# Reshaping a minibinder against a sugar epimerase

The target was dTDP-4-dehydrorhamnose 3,5-epimerase from Paracoccaceae, an enzyme of the bacterial pathway that makes the sugar donor dTDP-L-rhamnose. Its binding site spanned strands and neighboring loops, mixing hydrophobic side chains with charged ones.

Target sequence: MTDLLHQTLAAASKDQPTTTTDGTYLERHPHGLRERRAQTITDDRGSLFEIWNKQWAFDDQPMEQVYITTLRPNVVKGWSLHKTHEDRYFIVKGTMQVVLYDVRPDSPTRGHLFKLTLSDQARRLITIPTFVWHADYNVGQDECLLINMPTKIYNYADPDKWRLPIDTDLIPHQFPGARGY

The binder was a 68-residue miniprotein that laid two helices across this surface.

Starting sequence: GDSDEEAEEALDAIFNRFFRELRRIIQEYLDDPNASTQELKQRVQEAAAEYNEEMREQRERNEAAADS

Computed backbone of the complex, before any changes:
């Protein structure tokens, strides 16, 4: 037999761990991103999940805007960056990948790319820090629904939002086969 | 003091009522296979607008009480 074993291994990629040895999921985050997994409360009327609970003390920033945004399958909304406010994301329905690129000069995660999957099968609240490029990619087969609760109300006369095209060379990530938003 | 605590409790009540209503609106949407996404967006927008107005009014009452 010719050296088929070495030939195939030379082309292969070694899998990376997705959990710790005790089974905890490994997900890398940009510095300062906060996360709280939603607790499902079940009683004799059914099940519900919490979006926000003041007792969590999740952050001390204002809650001045709450809205639903939607994204059709295989669509990417982004790249977006905010200088003066954070976003707070909570998925209502579907599966959405949030891709993040940290450009903060003093961040320990500067220059790194991160991918987080938000799913209605394991709902959670996350924040998007300021000066972190982010793009929302619907990786599911149905329209996804996201609650956004930014820490500052949107100023239509002077929006706190910067954009890059989804195919930019300035961010080391591409969305093959996806439609830009 | 006690008046500061009462002012905070009033704001908390508005906040908690809003998030209970938000959860109800979302749960009704998720439980109904014929639910309209456009109607969900409108109901959330209306609830959020009422919340913001109630918070604005309560902050004004709190400020007026502190000035007297």

Each step made one change to the running best. Nothing was measured in a laboratory: all structures and binding effects were computed.

## The hydrophobic face of helix 1

The first step, Leu22Phe, made predicted binding much weaker. The binder's leucine had rested against target Ile51, whereas with phenylalanine the binder could not be placed reliably. The larger, rigid ring may not have fitted, though there were no dependable new contacts to confirm this.

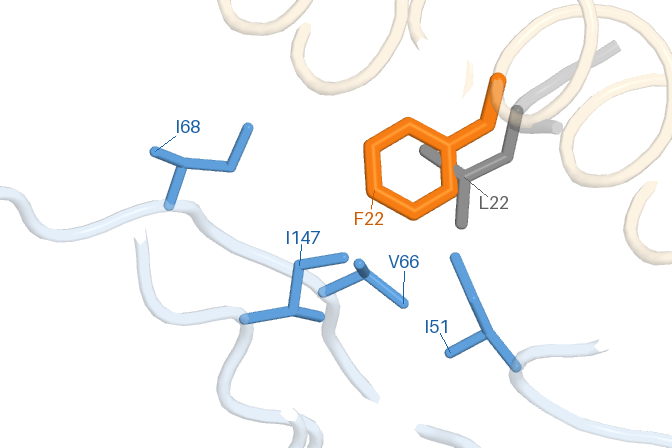
Leu22Phe, with the old side chain in gray, the new one in orange, and target Ile51, Val66, Ile68 and Ile147 in blue. These views use one predicted model apiece and draw its polar contacts as dashes; the description keeps to bonds found in a majority of the models.

Phe15Trp, earlier on the same helix, sharply decreased predicted affinity. Phenylalanine had touched target Trp52 and Met63. Tryptophan kept the first contact but traded the second for target Lys54, suggesting that it was too bulky to sit in the same place.

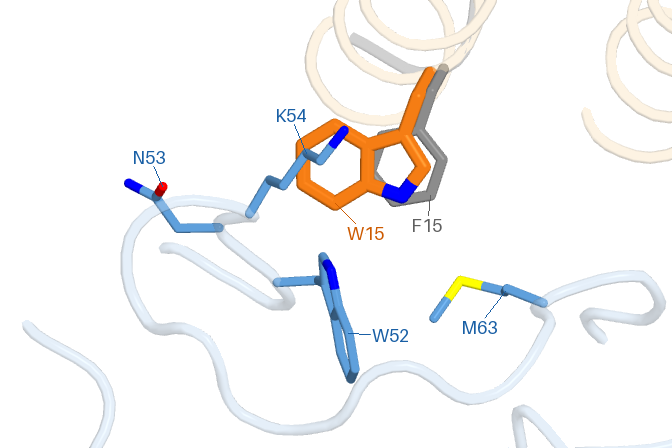
Phe15Trp beside target Trp52, Asn53, Lys54 and Met63.

## Where the helices meet the strands

On helix 2, Lys41Val was expected to hurt binding. The long lysine had lain against target Ile68 and Thr70 and hydrogen-bonded to the latter. Valine, short and without a side-chain donor, only grazed Thr70, so reach and polarity may both have mattered.

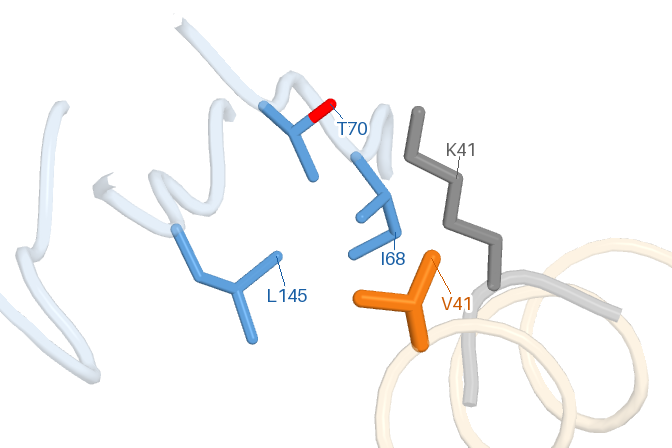
Lys41Val with target Ile68, Thr70 and Leu145.

Predicted binding was far weaker with Tyr29Met, near the end of helix 1. The tyrosine had covered target Leu145, but methionine found no lasting partner, and nearby contacts rearranged. A flexible chain was apparently a poor substitute for the broad ring.

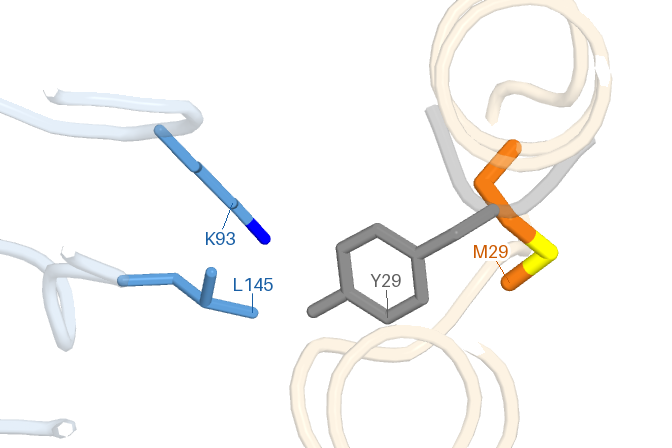
Tyr29Met with target Lys93 and Leu145.

Thr37Asp, on helix 2, left predicted affinity about the same and was not kept. Threonine had only brushed target Thr70, Glu143 and Leu145, while aspartate formed a salt bridge with target Lys93. The binder also shifted, gaining some hydrophobic contacts and losing others, which may have offset the new attraction.

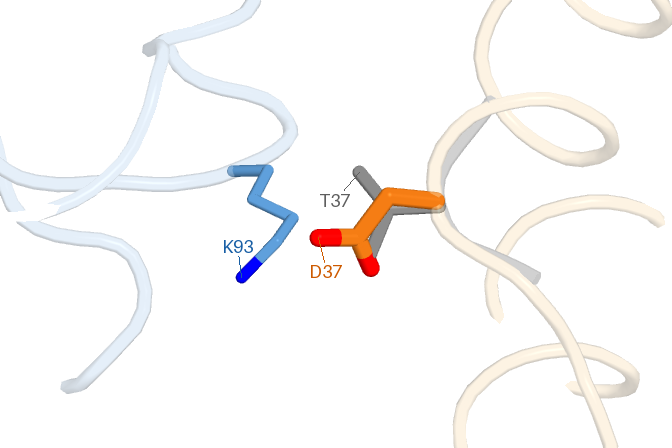
Thr37Asp near target Lys93, with the old binder overlaid on the new pose.

## Helix 1 and the target loops

Phe19His was expected to hurt binding badly. The binder's phenylalanine had nestled among target Trp52, Met63 and Met149. Histidine instead lay against target Glu50 and Ile51 and hydrogen-bonded to the backbone of Ile51 and Trp52. Those bonds seemingly did not compensate for a smaller, more polar ring.

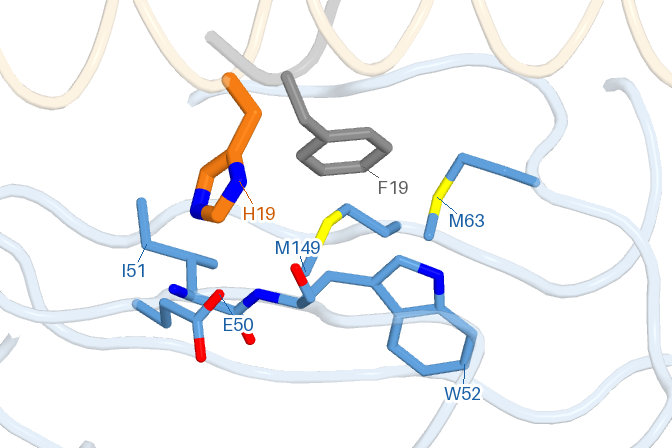
Phe19His among target Glu50, Ile51, Trp52, Met63 and Met149.

Leu30Glu increased predicted affinity and was carried forward in the new running best. At the end of helix 1, leucine had touched target Phe49 and Val92; glutamate formed a salt bridge with target Arg123. The pose shifted too, bringing binder Leu22 against target Ile147 and binder Tyr29 against target Lys93. The gain could have come from the paired charges, the repacking, or both.

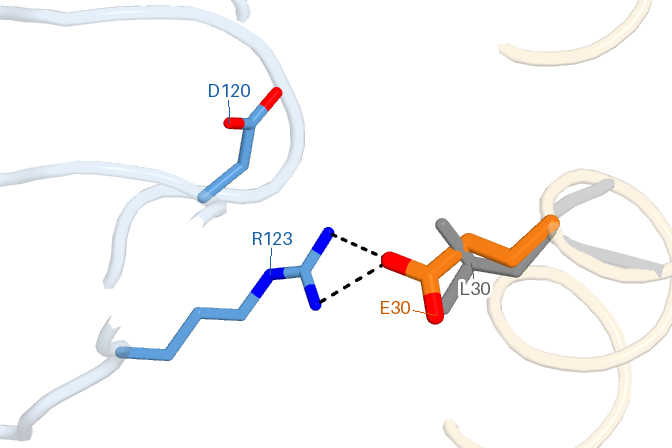
Leu30Glu near target Asp120 and Arg123, with the old binder overlaid on the new pose.

## The central patch and its polar border

With Asn52Leu, on helix 2, predicted binding became much weaker. In the running best, asparagine had touched target Gln65 and hydrogen-bonded to the backbone of target Val66. Leucine's side chain cannot make that bond, a plausible reason why the variant had no reliable binding arrangement.

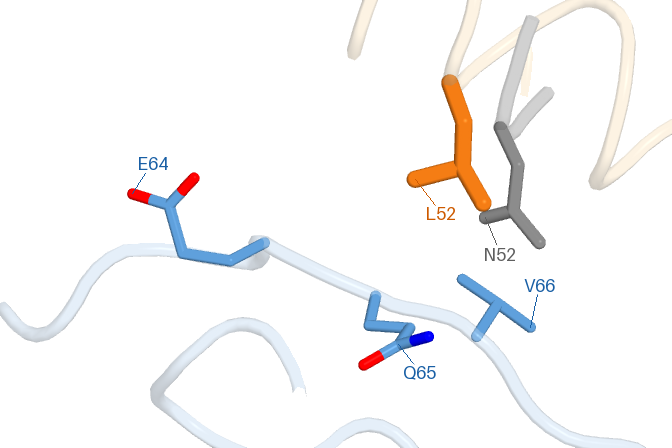
Asn52Leu with target Glu64, Gln65 and Val66.

Phe19Met made little difference to predicted affinity, so phenylalanine stayed. Methionine kept the contacts with target Ile51 and Trp52 but lost those with Met63 and Met149. Binder Phe15 picked up target Met149, perhaps making up for some of the missing ring.

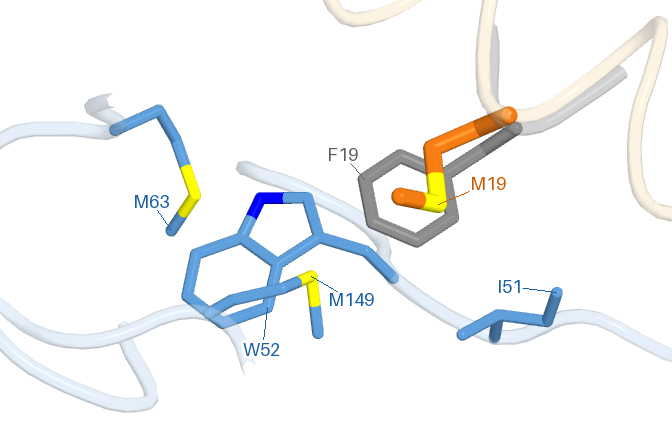
Phe19Met among target Ile51, Trp52, Met63 and Met149.

Predicted affinity decreased steeply with Leu22Lys. The leucine had been touching target Ile51 and Ile147, and the lysine variant yielded no trustworthy pose. Burying a charge is costly, and neither isoleucine could have offered it a polar partner.

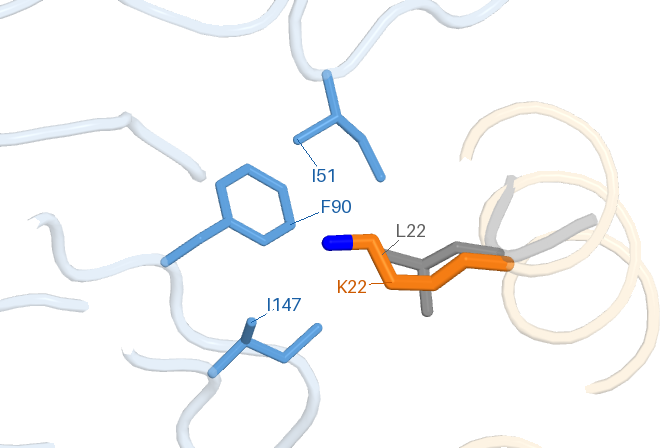
Leu22Lys overlaid on the earlier design's pose, with target Ile51, Phe90 and Ile147.

Phe19Tyr was expected neither to help nor to hurt, and was set aside. Tyrosine gave up target Met63 and Met149, lay against Glu50 and Ile51, and hydrogen-bonded to the backbone of Ile51 and Trp52. Histidine had made these same contacts, so they alone did not explain the different outcomes. Tyrosine's larger nonpolar surface may have mattered, although histidine was tried before Leu30Glu shifted the pose.

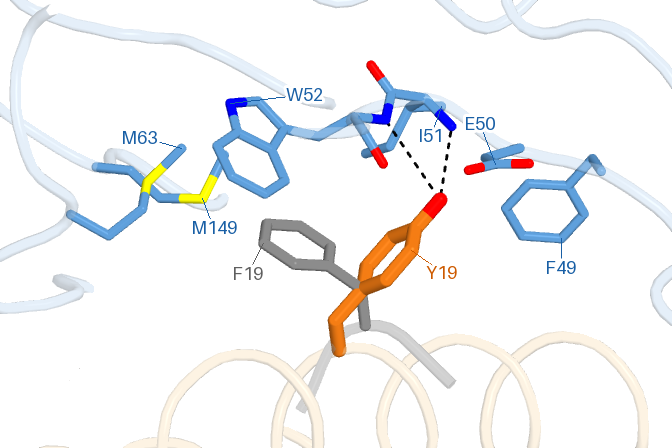
Phe19Tyr among target Phe49, Glu50, Ile51, Trp52, Met63 and Met149.

Next door, Phe18Asp left predicted binding far weaker. The ring had covered target Met63 and Val66, whereas aspartate made no stable contact, and binder Leu22 lost both its isoleucine partners. A salt bridge appeared between binder Arg23 and target Glu50, but it apparently could not replace the hydrophobic packing.

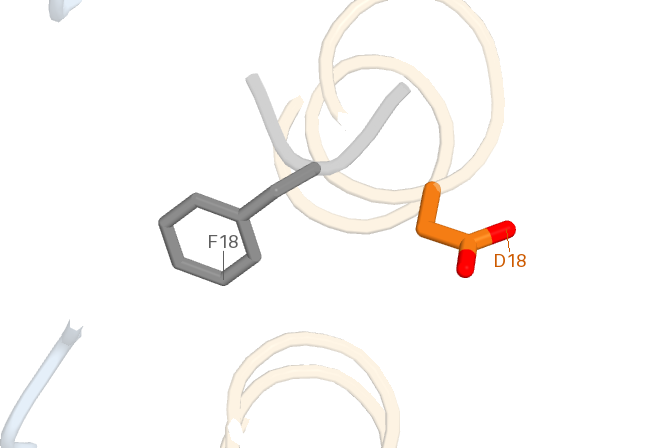
Phe18Asp, with the old binder overlaid on the new pose and no target residue close enough to draw.

## Toward the outer ends of the helices

Glu6Ala left predicted affinity essentially unchanged and was not adopted. Neither side chain engaged the target consistently from this spot near the start of helix 1, so the charge probably contributed little.

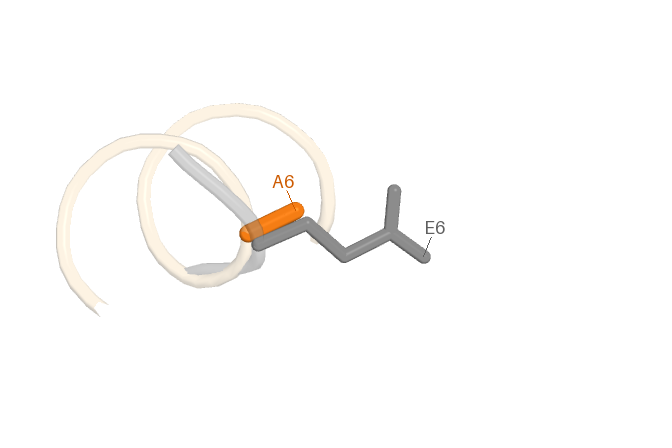
Glu6Ala, with no target residue close enough to draw.

Asn52Met was expected to hurt binding. Methionine still touched target Gln65, but the hydrogen bond to the backbone of target Val66 disappeared. Together with the leucine result, this suggested that the binder's polar amide mattered more than filling the space.

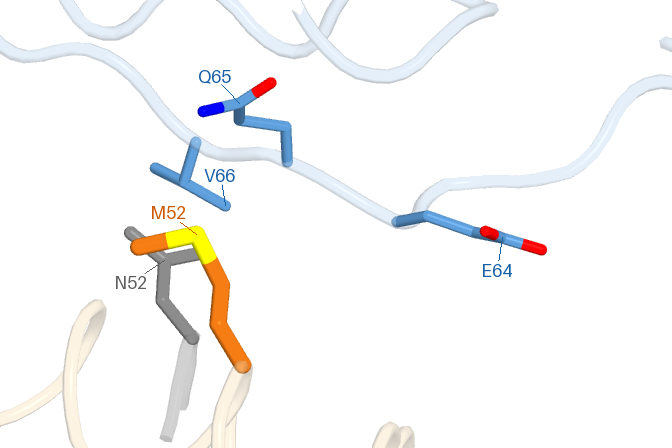
Asn52Met with target Glu64, Gln65 and Val66.

A turn further along helix 2, Met55Pro greatly decreased predicted affinity. Methionine had only skimmed target Met63 and Glu64, and proline held no contact, so little was lost directly. Proline tends to disrupt helices, however, which could explain losses elsewhere, including the hydrogen bond from binder Tyr51 to the backbone of target Met63.

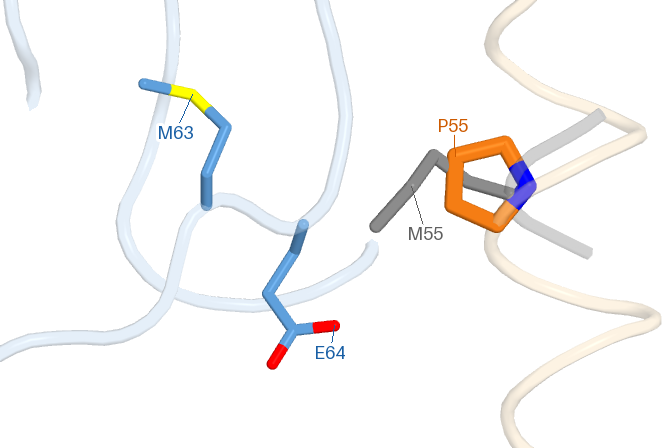
Met55Pro beside target Met63 and Glu64.

Predicted binding held roughly steady with Arg59Gln, and arginine was retained. Its salt bridge with target Glu64 became a hydrogen bond from glutamine, suggesting that a neutral polar partner could serve about as well.

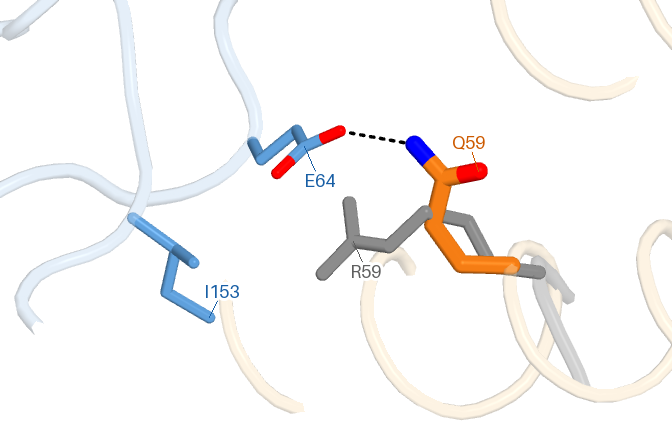
Arg59Gln with target Glu64 and Ile153.

Back on helix 1, Phe15Thr made predicted binding much stronger and entered the running best. Threonine kept the contact with target Met63 but let go of Trp52. On helix 2, binder Tyr51 gained target Gln65 and binder Arg59 reached target Ile153, while some other packing against target Met63 and Val66 was lost. Given the opposite result with tryptophan, a smaller side chain may have let the helices settle more comfortably.

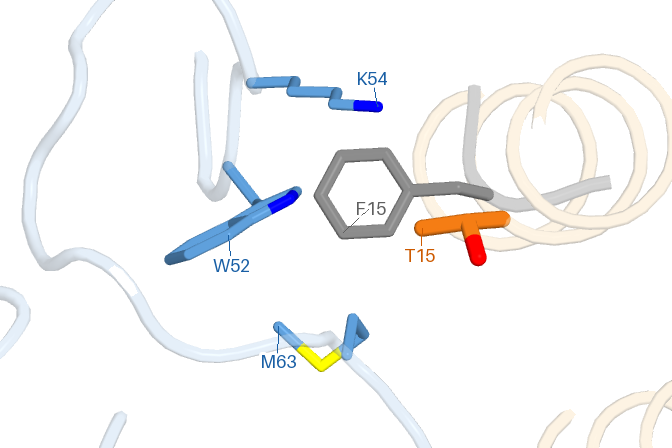
Phe15Thr beside target Trp52, Lys54 and Met63.

## The interface as a whole

The best design overall carried Phe15Thr/Leu30Glu. Its predicted binding was much stronger than that of the starting design, and its interface was modelled with confidence.

Final sequence: GDSDEEAEEALDAITNRFFRELRRIIQEYEDDPNASTQELKQRVQEAAAEYNEEMREQRERNEAAADS

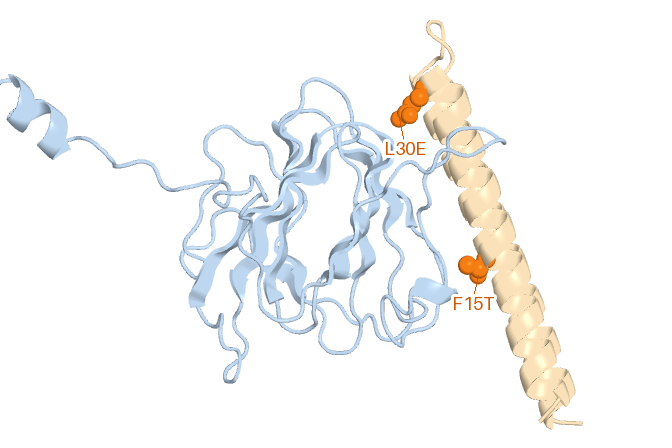
The final complex, with the target in pale blue, the binder in pale orange and the Phe15Thr/Leu30Glu side chains as orange spheres.

The predictions favored a hydrophobic center on the binder's first helix: Phe18 against target Val66, Leu22 against Ile51 and Ile147, and Phe19 among Ile51, Trp52, Met63 and Met149. Binder position 19 also accepted methionine or tyrosine, while position 15 did best with a small threonine. At the end of that helix, they favored a tyrosine ring at 29 and a glutamate at 30 facing target Arg123.

On helix 2, the predictions favored polar side chains able to reach their partners: Lys41 near target Thr70 and Glu143, Asn52 bonded to the target backbone, and arginine or glutamine at 59 for target Glu64. They argued against extra bulk at binder positions 15 and 22, charge at 18 and 22, histidine at 19, methionine at 29, nonpolar replacements at 41 and 52, and proline at 55.